# Antibody Fv variants against a ubiquitin Mut7-C domain-containing protein

The target is a ubiquitin Mut7-C domain-containing protein from Pseudomonadota.

Target sequence: MKITFKLFAGLSEFLPAGAVRNAITLEVPESCSLNDLIDQHRIPRDQVHLVLINGTSRQESERDDPILNGGDAVAMWPPVAGG

Starting Fv, numbered sequentially along each chain: VH: QVQLVQSGAEVKKPGSSVKVSCKASGGTFSTYLIHWVRQAPGQGLEWMGIIFPEADETYYNQRFKGRVTITADESTSTAYMELSSLRSEDTAVYYCARNILEGRYRFYRDVWGQGTLVTVSS VL: DIVMTQTPLSLSVTPGQPASISCRSSQSLVDSYGYNYLHWYLQKPGQSPQLLIYEASNRASGVPDRFSGSGSGTDFTLKISRVEAEDVGVYYCMQGLILQSTFGQGTKLEIK

Predicted complex (target, then binder):
Amino acid sequence: MKITFKLFAGLSEFLPAGAVRNAITLEVPESCSLNDLIDQHRIPRDQVHLVLINGTSRQESERDDPILNGGDAVAMWPPVAGG
Amino acid sequence: QVQLVQSGAEVKKPGSSVKVSCKASGGTFSTYLIHWVRQAPGQGLEWMGIIFPEADETYYNQRFKGRVTITADESTSTAYMELSSLRSEDTAVYYCARNILEGRYRFYRDVWGQGTLVTVSS
Amino acid sequence: DIVMTQTPLSLSVTPGQPASISCRSSQSLVDSYGYNYLHWYLQKPGQSPQLLIYEASNRASGVPDRFSGSGSGTDFTLKISRVEAEDVGVYYCMQGLILQSTFGQGTKLEIK
């Protein structure tokens, strides 16, 4: 299945070559989880704070679940300091 | 310290559009998330959408079915909300509100604009 | 949508007496770290909403200690230990767990 994978702020350094405007289209297995995406891109799991699937935030407890579908847009942000 | 100042009240006809501005002062606009919330007369609060200005990412309440457009201009520290195809039930006070994405504080709003009354009448 | 239900919707209190407002969510608001994304706001007459309590129990800057929040998961309570005239307004709970946040119906507090 194809998904759009977006990484913002300091996470953008983990995007593979070919990314455009913080986004890349990936071909992934239908069983691919959010944690699979995080691990495959070598992102430390504790550096992923906010995760959206199609604009809906997903909790950390869902990150091992098979909740991705073809055509999904996945966006991730790191923790940020206030001020 | 941090303030959000909104544009003035507007009177609109059904079928037209309105664009409300929200100018931030004090602090670092690139770290803000700007929510838009409305309140019809005598009613509660309704979330309309959010913009992540640095990422230029926007997300909307589907109840508005594409009638709302939220934008931001970092150079002027200003967010905008445009509501199209206005109806009489869109008469409300429209608020912008700041959220900072910090630790586990996401999606609460610590600073609110003064509100903009939009009246839709024929 | 996560539905937020407040009780009571109206409250009339003699100055100096306590007040209590309940908020119930249709889904749990606690994350995997044990934090509750339930926030309380006060909208004084003619004003915009102001943050009162964040993450169920933390007072926002400048909020008097007579305000306290408690609860976890789906059931939350705002308490005012001794109501003052300046506390008049509408109190809202709000979930900030997901991007599409939702508010309770509001509780109007009046002075007898």

All structures and effects on binding here are computed, and none has been checked at the bench.

## Variant 1: light Y37M and I98D

In the starting Fv, light Tyr37 (CDR-L1) has no consistent target contact, and light Ile98 (CDR-L3) only grazes target Ser57. The model says the pair strengthens the interface, so this becomes the working design.

Light Met37 makes no consistent contact either, but light Asp98 hydrogen bonds to the backbone and side chain of target Ser57. A carboxylate plausibly suits that polar spot better than a hydrocarbon, though neither substitution is tested alone. Elsewhere, heavy Tyr59 and Tyr105 gain packing on target Trp77, while light Tyr33 and Leu97 lose some contact.

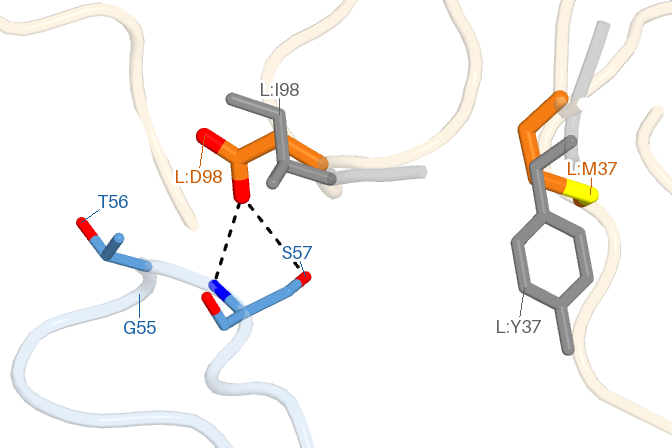
Light I98D and Y37M with target Gly55, Thr56 and Ser57, with old side chains in gray, new ones in orange and the target in blue. Each close-up shows one of several predicted models, with close polar atoms joined by dashes; the text follows the consensus of the predictions, so the two can differ.

## Variant 2: heavy F52M and Y105A

Heavy Phe52 (CDR-H2) rests on target Leu50 and Trp77. Heavy Tyr105 (CDR-H3) covers the same residues plus target His49 and Val80. With these substitutions present, the Fv's hold is predicted to loosen sharply, and the working design stays.

No reliable bound structure emerges. Removing both aromatic rings probably leaves the target's hydrophobic patch poorly covered, but their shares of the loss can't be separated.

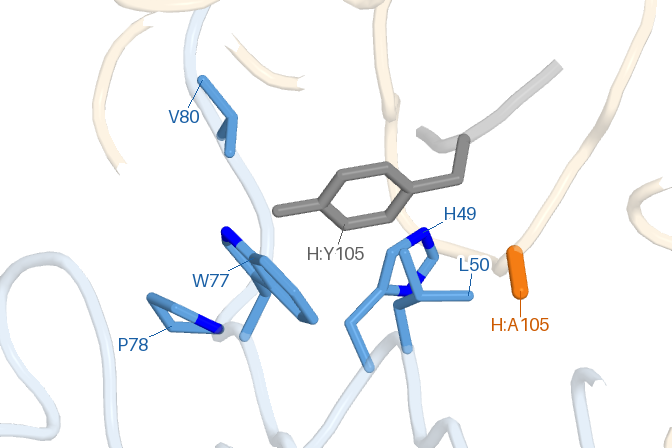
Heavy Y105A with target His49, Leu50, Trp77, Pro78 and Val80.

## Variant 3: heavy Y105K

Here heavy Tyr105 changes alone, giving up the ring that lies against target His49, Leu50, Trp77 and Val80. Versus the working design, the variant is predicted to bind far worse and is dropped.

Heavy Lys105 still touches target Leu50, and it hydrogen bonds to target His49 through its own backbone and to the backbone of target Arg58. It misses target Trp77 and Val80, however. The polar contacts apparently can't replace the packing of a broad ring.

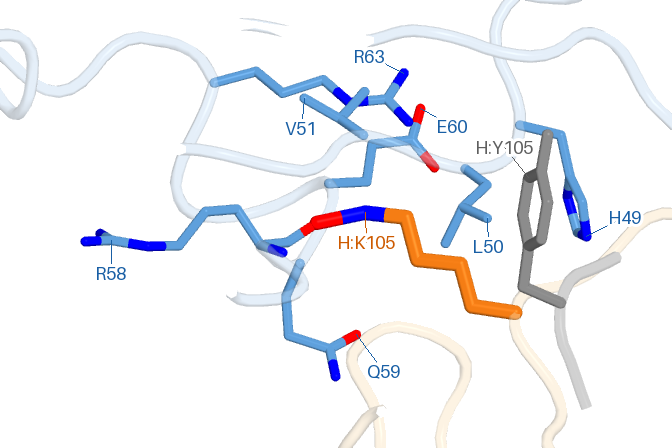
Heavy Y105K, with the old binder overlaid on the new pose, and target residues including His49, Leu50 and Arg58.

## Variant 4: heavy P53V and R109Y

Neither heavy Pro53 (CDR-H2) nor heavy Arg109 (CDR-H3) keeps in contact with the target. When you put both substitutions in, predicted affinity rises a great deal, and they join the working design.

The new residues don't engage the target either. The only added contact is light Asp98 against target Thr56, which hardly explains so large a gain. Replacing the proline beside heavy Phe52, or removing a charge from CDR-H3, might help a loop settle, but that is conjecture.

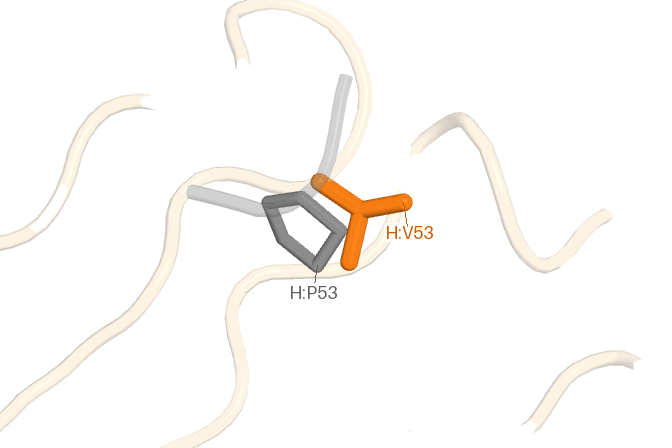
Heavy P53V, with no target residue near enough to draw.

## Variant 5: heavy E57I and G103M

Heavy Glu57 (CDR-H2) forms a salt bridge with target Lys6 and leans on target Phe8 and Trp77. Heavy Gly103 (CDR-H3) hydrogen bonds to target Val80, backbone to backbone. In the prediction, the change seems to hurt badly, so neither substitution is kept.

The model can't place this Fv with confidence. Isoleucine cannot pair with a lysine's charge, and methionine may crowd a loop shaped around glycine. Either could account for the loss.

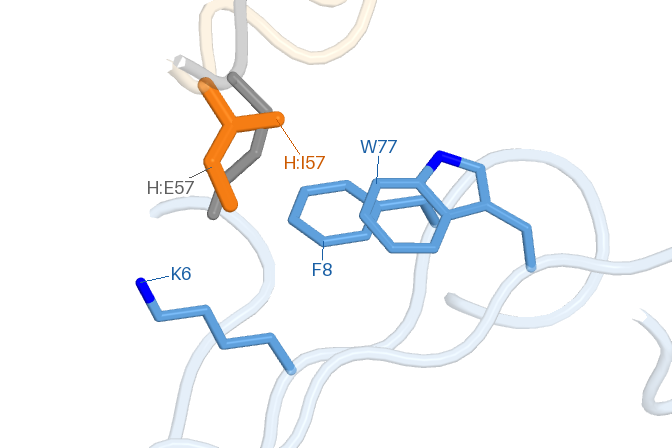
Heavy E57I with target Lys6, Phe8 and Trp77.

## Variant 6: heavy F52A and light S32K

Heavy Phe52 sits on target Leu50 and Trp77, while light Ser32 (CDR-L1) hydrogen bonds to target Gln59 and the backbone of target Glu60. The model says this pair greatly weakens the interface, and the working design stands.

There is no dependable complex to inspect. Alanine would likely leave a gap where the ring sits, and lysine may be too long for the serine's close polar contacts.

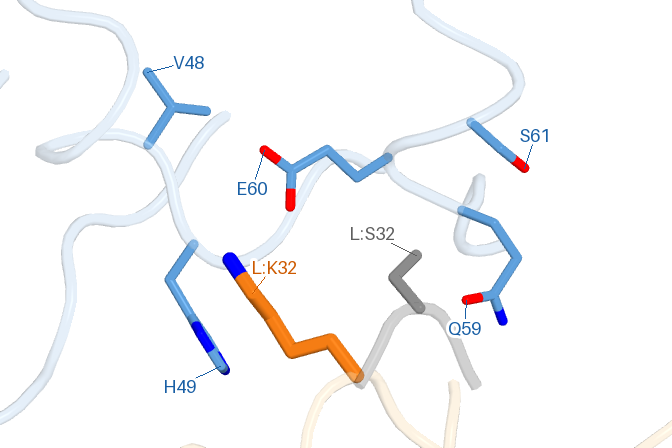
Light S32K with target Val48, His49, Gln59, Glu60 and Ser61.

## Variant 7: heavy F52P

This time the only residue replaced is heavy Phe52, the partner of target Leu50 and Trp77. With proline there, the hold on the target is expected to loosen drastically, so phenylalanine stays.

Again the binding geometry is uncertain. All three variants lacking this ring fare very poorly, which suggests that its packing matters. Proline could also distort CDR-H2, so even this single substitution is an imperfect test of the ring.

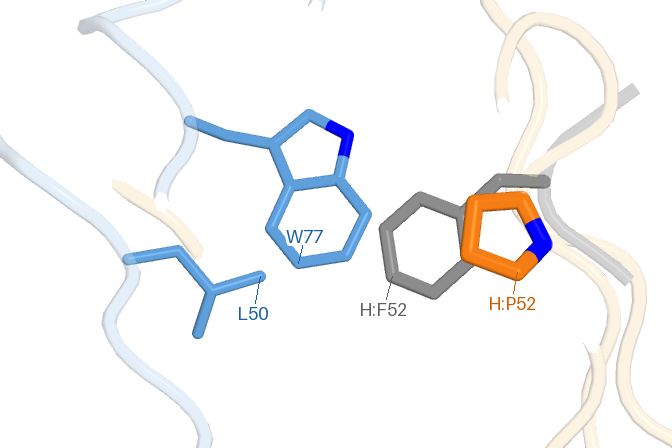
Heavy F52P with target Leu50 and Trp77.

## Variant 8: light V30L and Y33K

In CDR-L1, light Val30 has no lasting target contact, and light Tyr33 just brushes target His49. Versus the working design, the variant is predicted to bind about equally well, and it isn't carried forward.

Light Leu30 remains off the interface, and light Lys33 only skims target Glu60. Opposite charges might attract there, but no salt bridge appears. Both positions seem peripheral enough to tolerate these replacements.

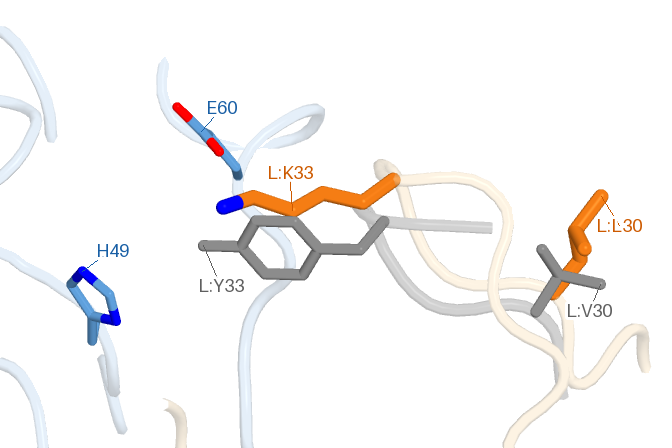
Light Y33K and V30L with target His49 and Glu60.

## Variant 9: light M37Y and L99F

Light Met37, which has no regular target contact, reverts to tyrosine. Light Leu99 (CDR-L3) packs against target Leu52, and its backbone hydrogen bonds to target Ser57. When you make both substitutions, computed affinity falls steeply, and the pair is set aside.

Light Phe99 contacts target Leu52 and Gly55 but lacks the backbone bond. Light Ser32 also loses its bonds to target Gln59, and heavy Tyr59 leaves target Trp77. The bulkier ring may push the interface out of register, though an indirect effect of losing light Met37 is also possible.

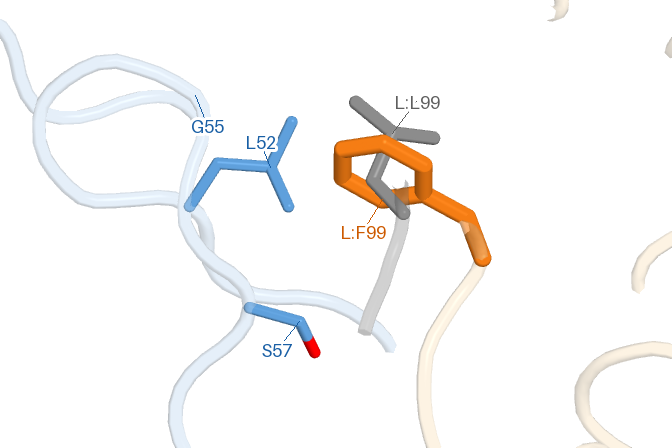
Light L99F with target Leu52, Gly55 and Ser57.

## Variant 10: heavy R104K and light D98S

Heavy Arg104 (CDR-H3) lies against target His49. Light Asp98 touches target Thr56 and hydrogen bonds to target Ser57. Relative to the working design, the substitutions make the modeled interaction much weaker, and both are discarded.

Heavy Lys104 preserves the charge and the contact with target His49. Light Ser98, in contrast, scarcely reaches target Ser57, and light Ser32 loses its side-chain bond to target Gln59. That makes the missing aspartate the likelier cause, although the pairing leaves it unproven.

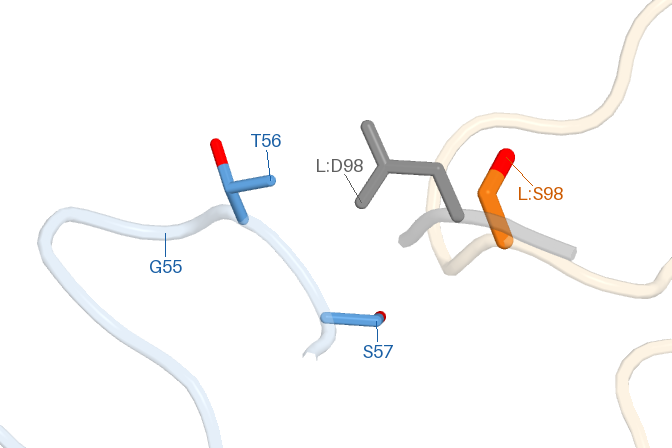
Light D98S with target Gly55, Thr56 and Ser57.

## Variant 11: heavy E102S and Y105R

Heavy Glu102 (CDR-H3) has only marginal contact with target Val80. Heavy Tyr105 spans target His49, Leu50, Trp77 and Val80, with its backbone bonded to that histidine. The change seems to hurt predicted binding severely, so the working design is unchanged.

Heavy Ser102 stays marginal, and heavy Arg105 retains just a glancing contact with target His49. As with lysine, a flexible, charged side chain looks like a poor stand-in for the ring, though heavy E102S may contribute.

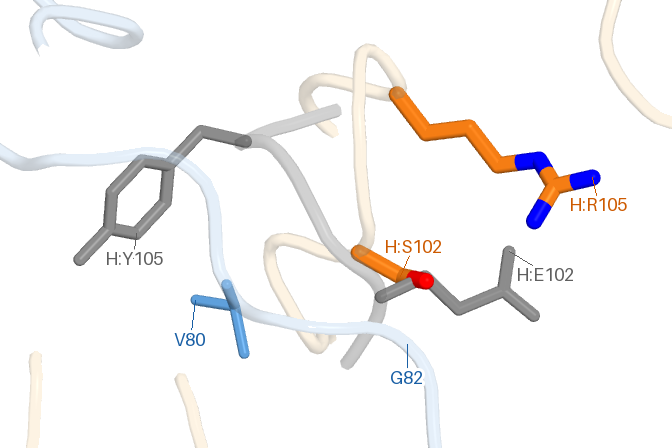
Heavy Y105R and E102S, with the old binder overlaid on the new pose, and target Val80 and Gly82.

## Variant 12: light S32N and L97S

Light Ser32 hydrogen bonds to target Gln59 and Glu60, while light Leu97 (CDR-L3) only grazes target Ser57 and Gln59. The model says the pair leaves the interface about as strong as before, and it isn't adopted.

Both new residues touch the target only faintly, and light Leu99 loses its backbone bond to target Ser57. Meanwhile, heavy Tyr105 gains a hydrogen bond to the backbone of target Pro78. That may compensate, or the serine's bonds may simply be worth little.

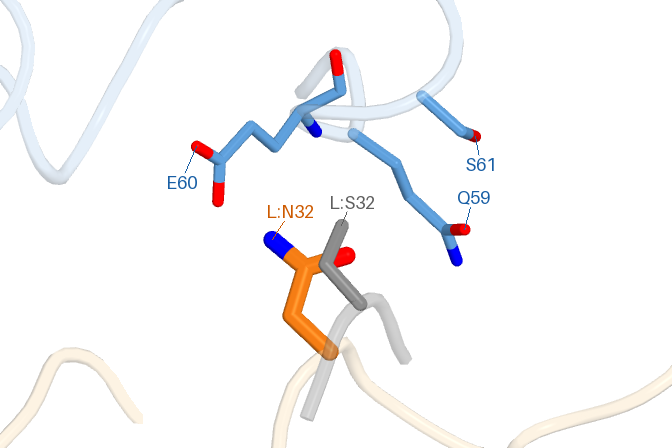
Light S32N with target Gln59, Glu60 and Ser61.

## Variant 13: heavy Y105K

This substitution now meets a background containing heavy Val53 and Tyr109, where heavy Tyr105 still covers target His49, Leu50, Trp77 and Val80. With lysine present, the Fv's hold is predicted to loosen, and tyrosine is retained.

The penalty is milder than in variant 3, for reasons the contacts don't reveal. Heavy Lys105 keeps only its backbone hydrogen bond to target His49, which again suggests that the tyrosine's value lies in side-chain packing.

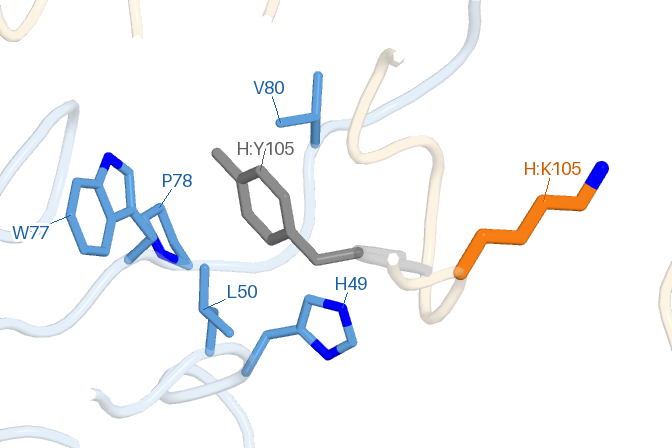
Heavy Y105K with target His49, Leu50, Trp77, Pro78 and Val80.

## Variant 14: light L97F

Light Leu97 sits just within reach of target Ser57 and Gln59. Versus the working design, the phenylalanine variant is computed to bind about as well, so leucine stays.

Light Phe97 does settle against target Gln59, but a ring on this polar side chain apparently adds little. Together with the serine in variant 12, this suggests a permissive position.

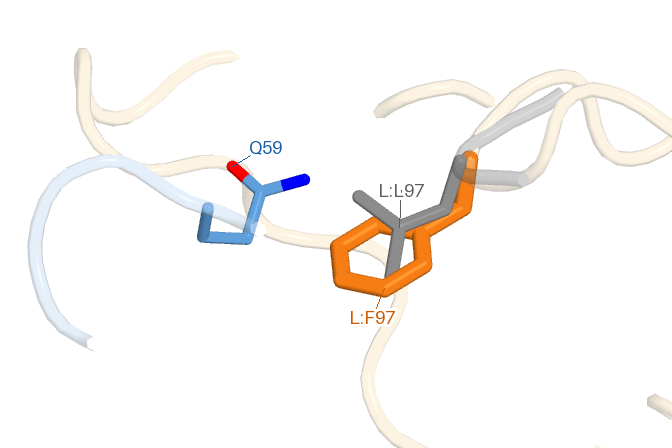
Light L97F with target Gln59.

## Variant 15: heavy Y59I

Heavy Tyr59 (CDR-H2) stretches across target Leu52, Gly55 and Trp77. When you put isoleucine there, predicted affinity drops sharply, and the substitution is rejected.

No trustworthy bound arrangement is found. Hydrophobicity alone seems insufficient here, probably because a short, branched side chain lacks the reach and flat face of tyrosine.

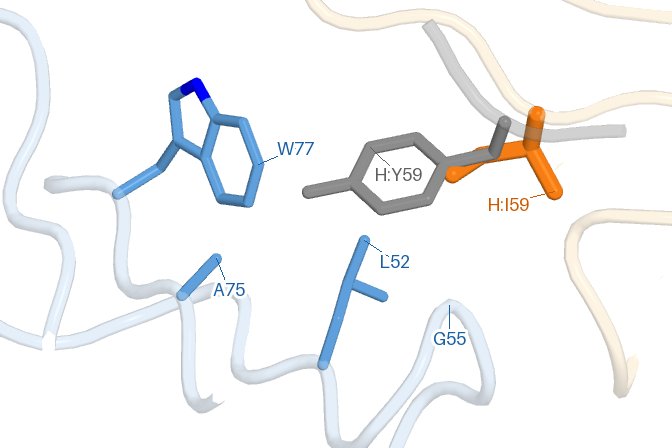
Heavy Y59I with target Leu52, Gly55, Ala75 and Trp77.

## Variant 16: light D31H

Light Asp31 (CDR-L1) makes only slight contact with target Gln59. Relative to the working design, histidine makes the predicted interaction stronger, and it is kept.

Light His31 both hydrogen bonds to target Gln59 and packs against it. An imidazole offers polar nitrogens on a flat ring, which plausibly suits a glutamine amide. CDR-H3 contacts shift too: heavy Arg104 gains target Trp77, while heavy Tyr105 gives up target Leu50, Trp77 and Val80. The benefit may therefore not be purely local.

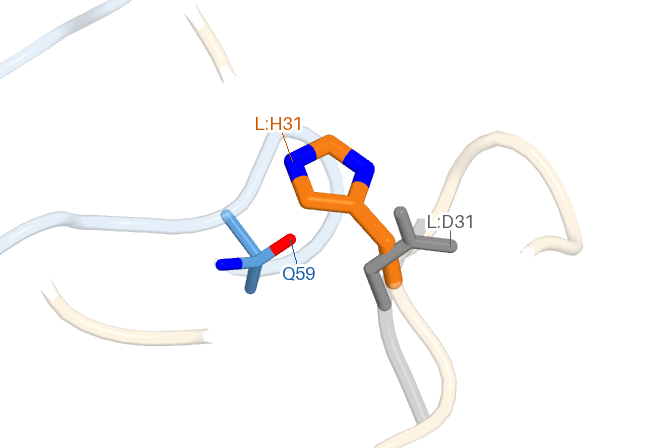
Light D31H with target Gln59.

## What this target wants from a binder

The best design overall is variant 16, which is predicted to bind far better than the start. It carries heavy P53V and R109Y with light D31H, Y37M and I98D.

Final sequence: VH: QVQLVQSGAEVKKPGSSVKVSCKASGGTFSTYLIHWVRQAPGQGLEWMGIIFVEADETYYNQRFKGRVTITADESTSTAYMELSSLRSEDTAVYYCARNILEGRYRFYYDVWGQGTLVTVSS VL: DIVMTQTPLSLSVTPGQPASISCRSSQSLVHSYGYNMLHWYLQKPGQSPQLLIYEASNRASGVPDRFSGSGSGTDFTLKISRVEAEDVGVYYCMQGLDLQSTFGQGTKLEIK

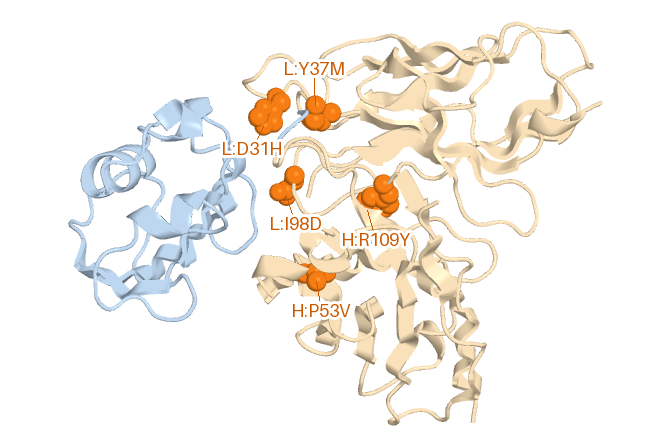
The whole final complex, with the target in pale blue, the binder in pale orange and side chains that differ from the start as orange spheres.

The predictions favor aromatic cover for target Leu50, Leu52 and Trp77, supplied by heavy Phe52 and Tyr59, with heavy Phe107 alongside. They also favor tyrosine over lysine at heavy 105, and probably over arginine or alanine. Its exact role is less settled: in the confidently modeled final complex it rests on target His49, while heavy Arg104 covers target Leu50, Trp77 and Val80.

Around that core, the favored design matches polar groups closely. Heavy Glu57 pairs with target Lys6, light Asp98 with target Ser57, and light His31 with target Gln59, while light Leu99 fits against target Leu52. Of these, only the histidine is tested alone. Heavy Val53 and Tyr109 are worth keeping as a pair, as is light Met37, despite their lack of direct contacts.

Light positions 30, 33 and 97 look tolerant, and light 32 appears to accept asparagine. The predictions argue against trading the core aromatics for smaller or charged residues and, more tentatively, against removing the carboxylates at heavy 57 and light 98 or adding bulk at heavy 103 and light 99.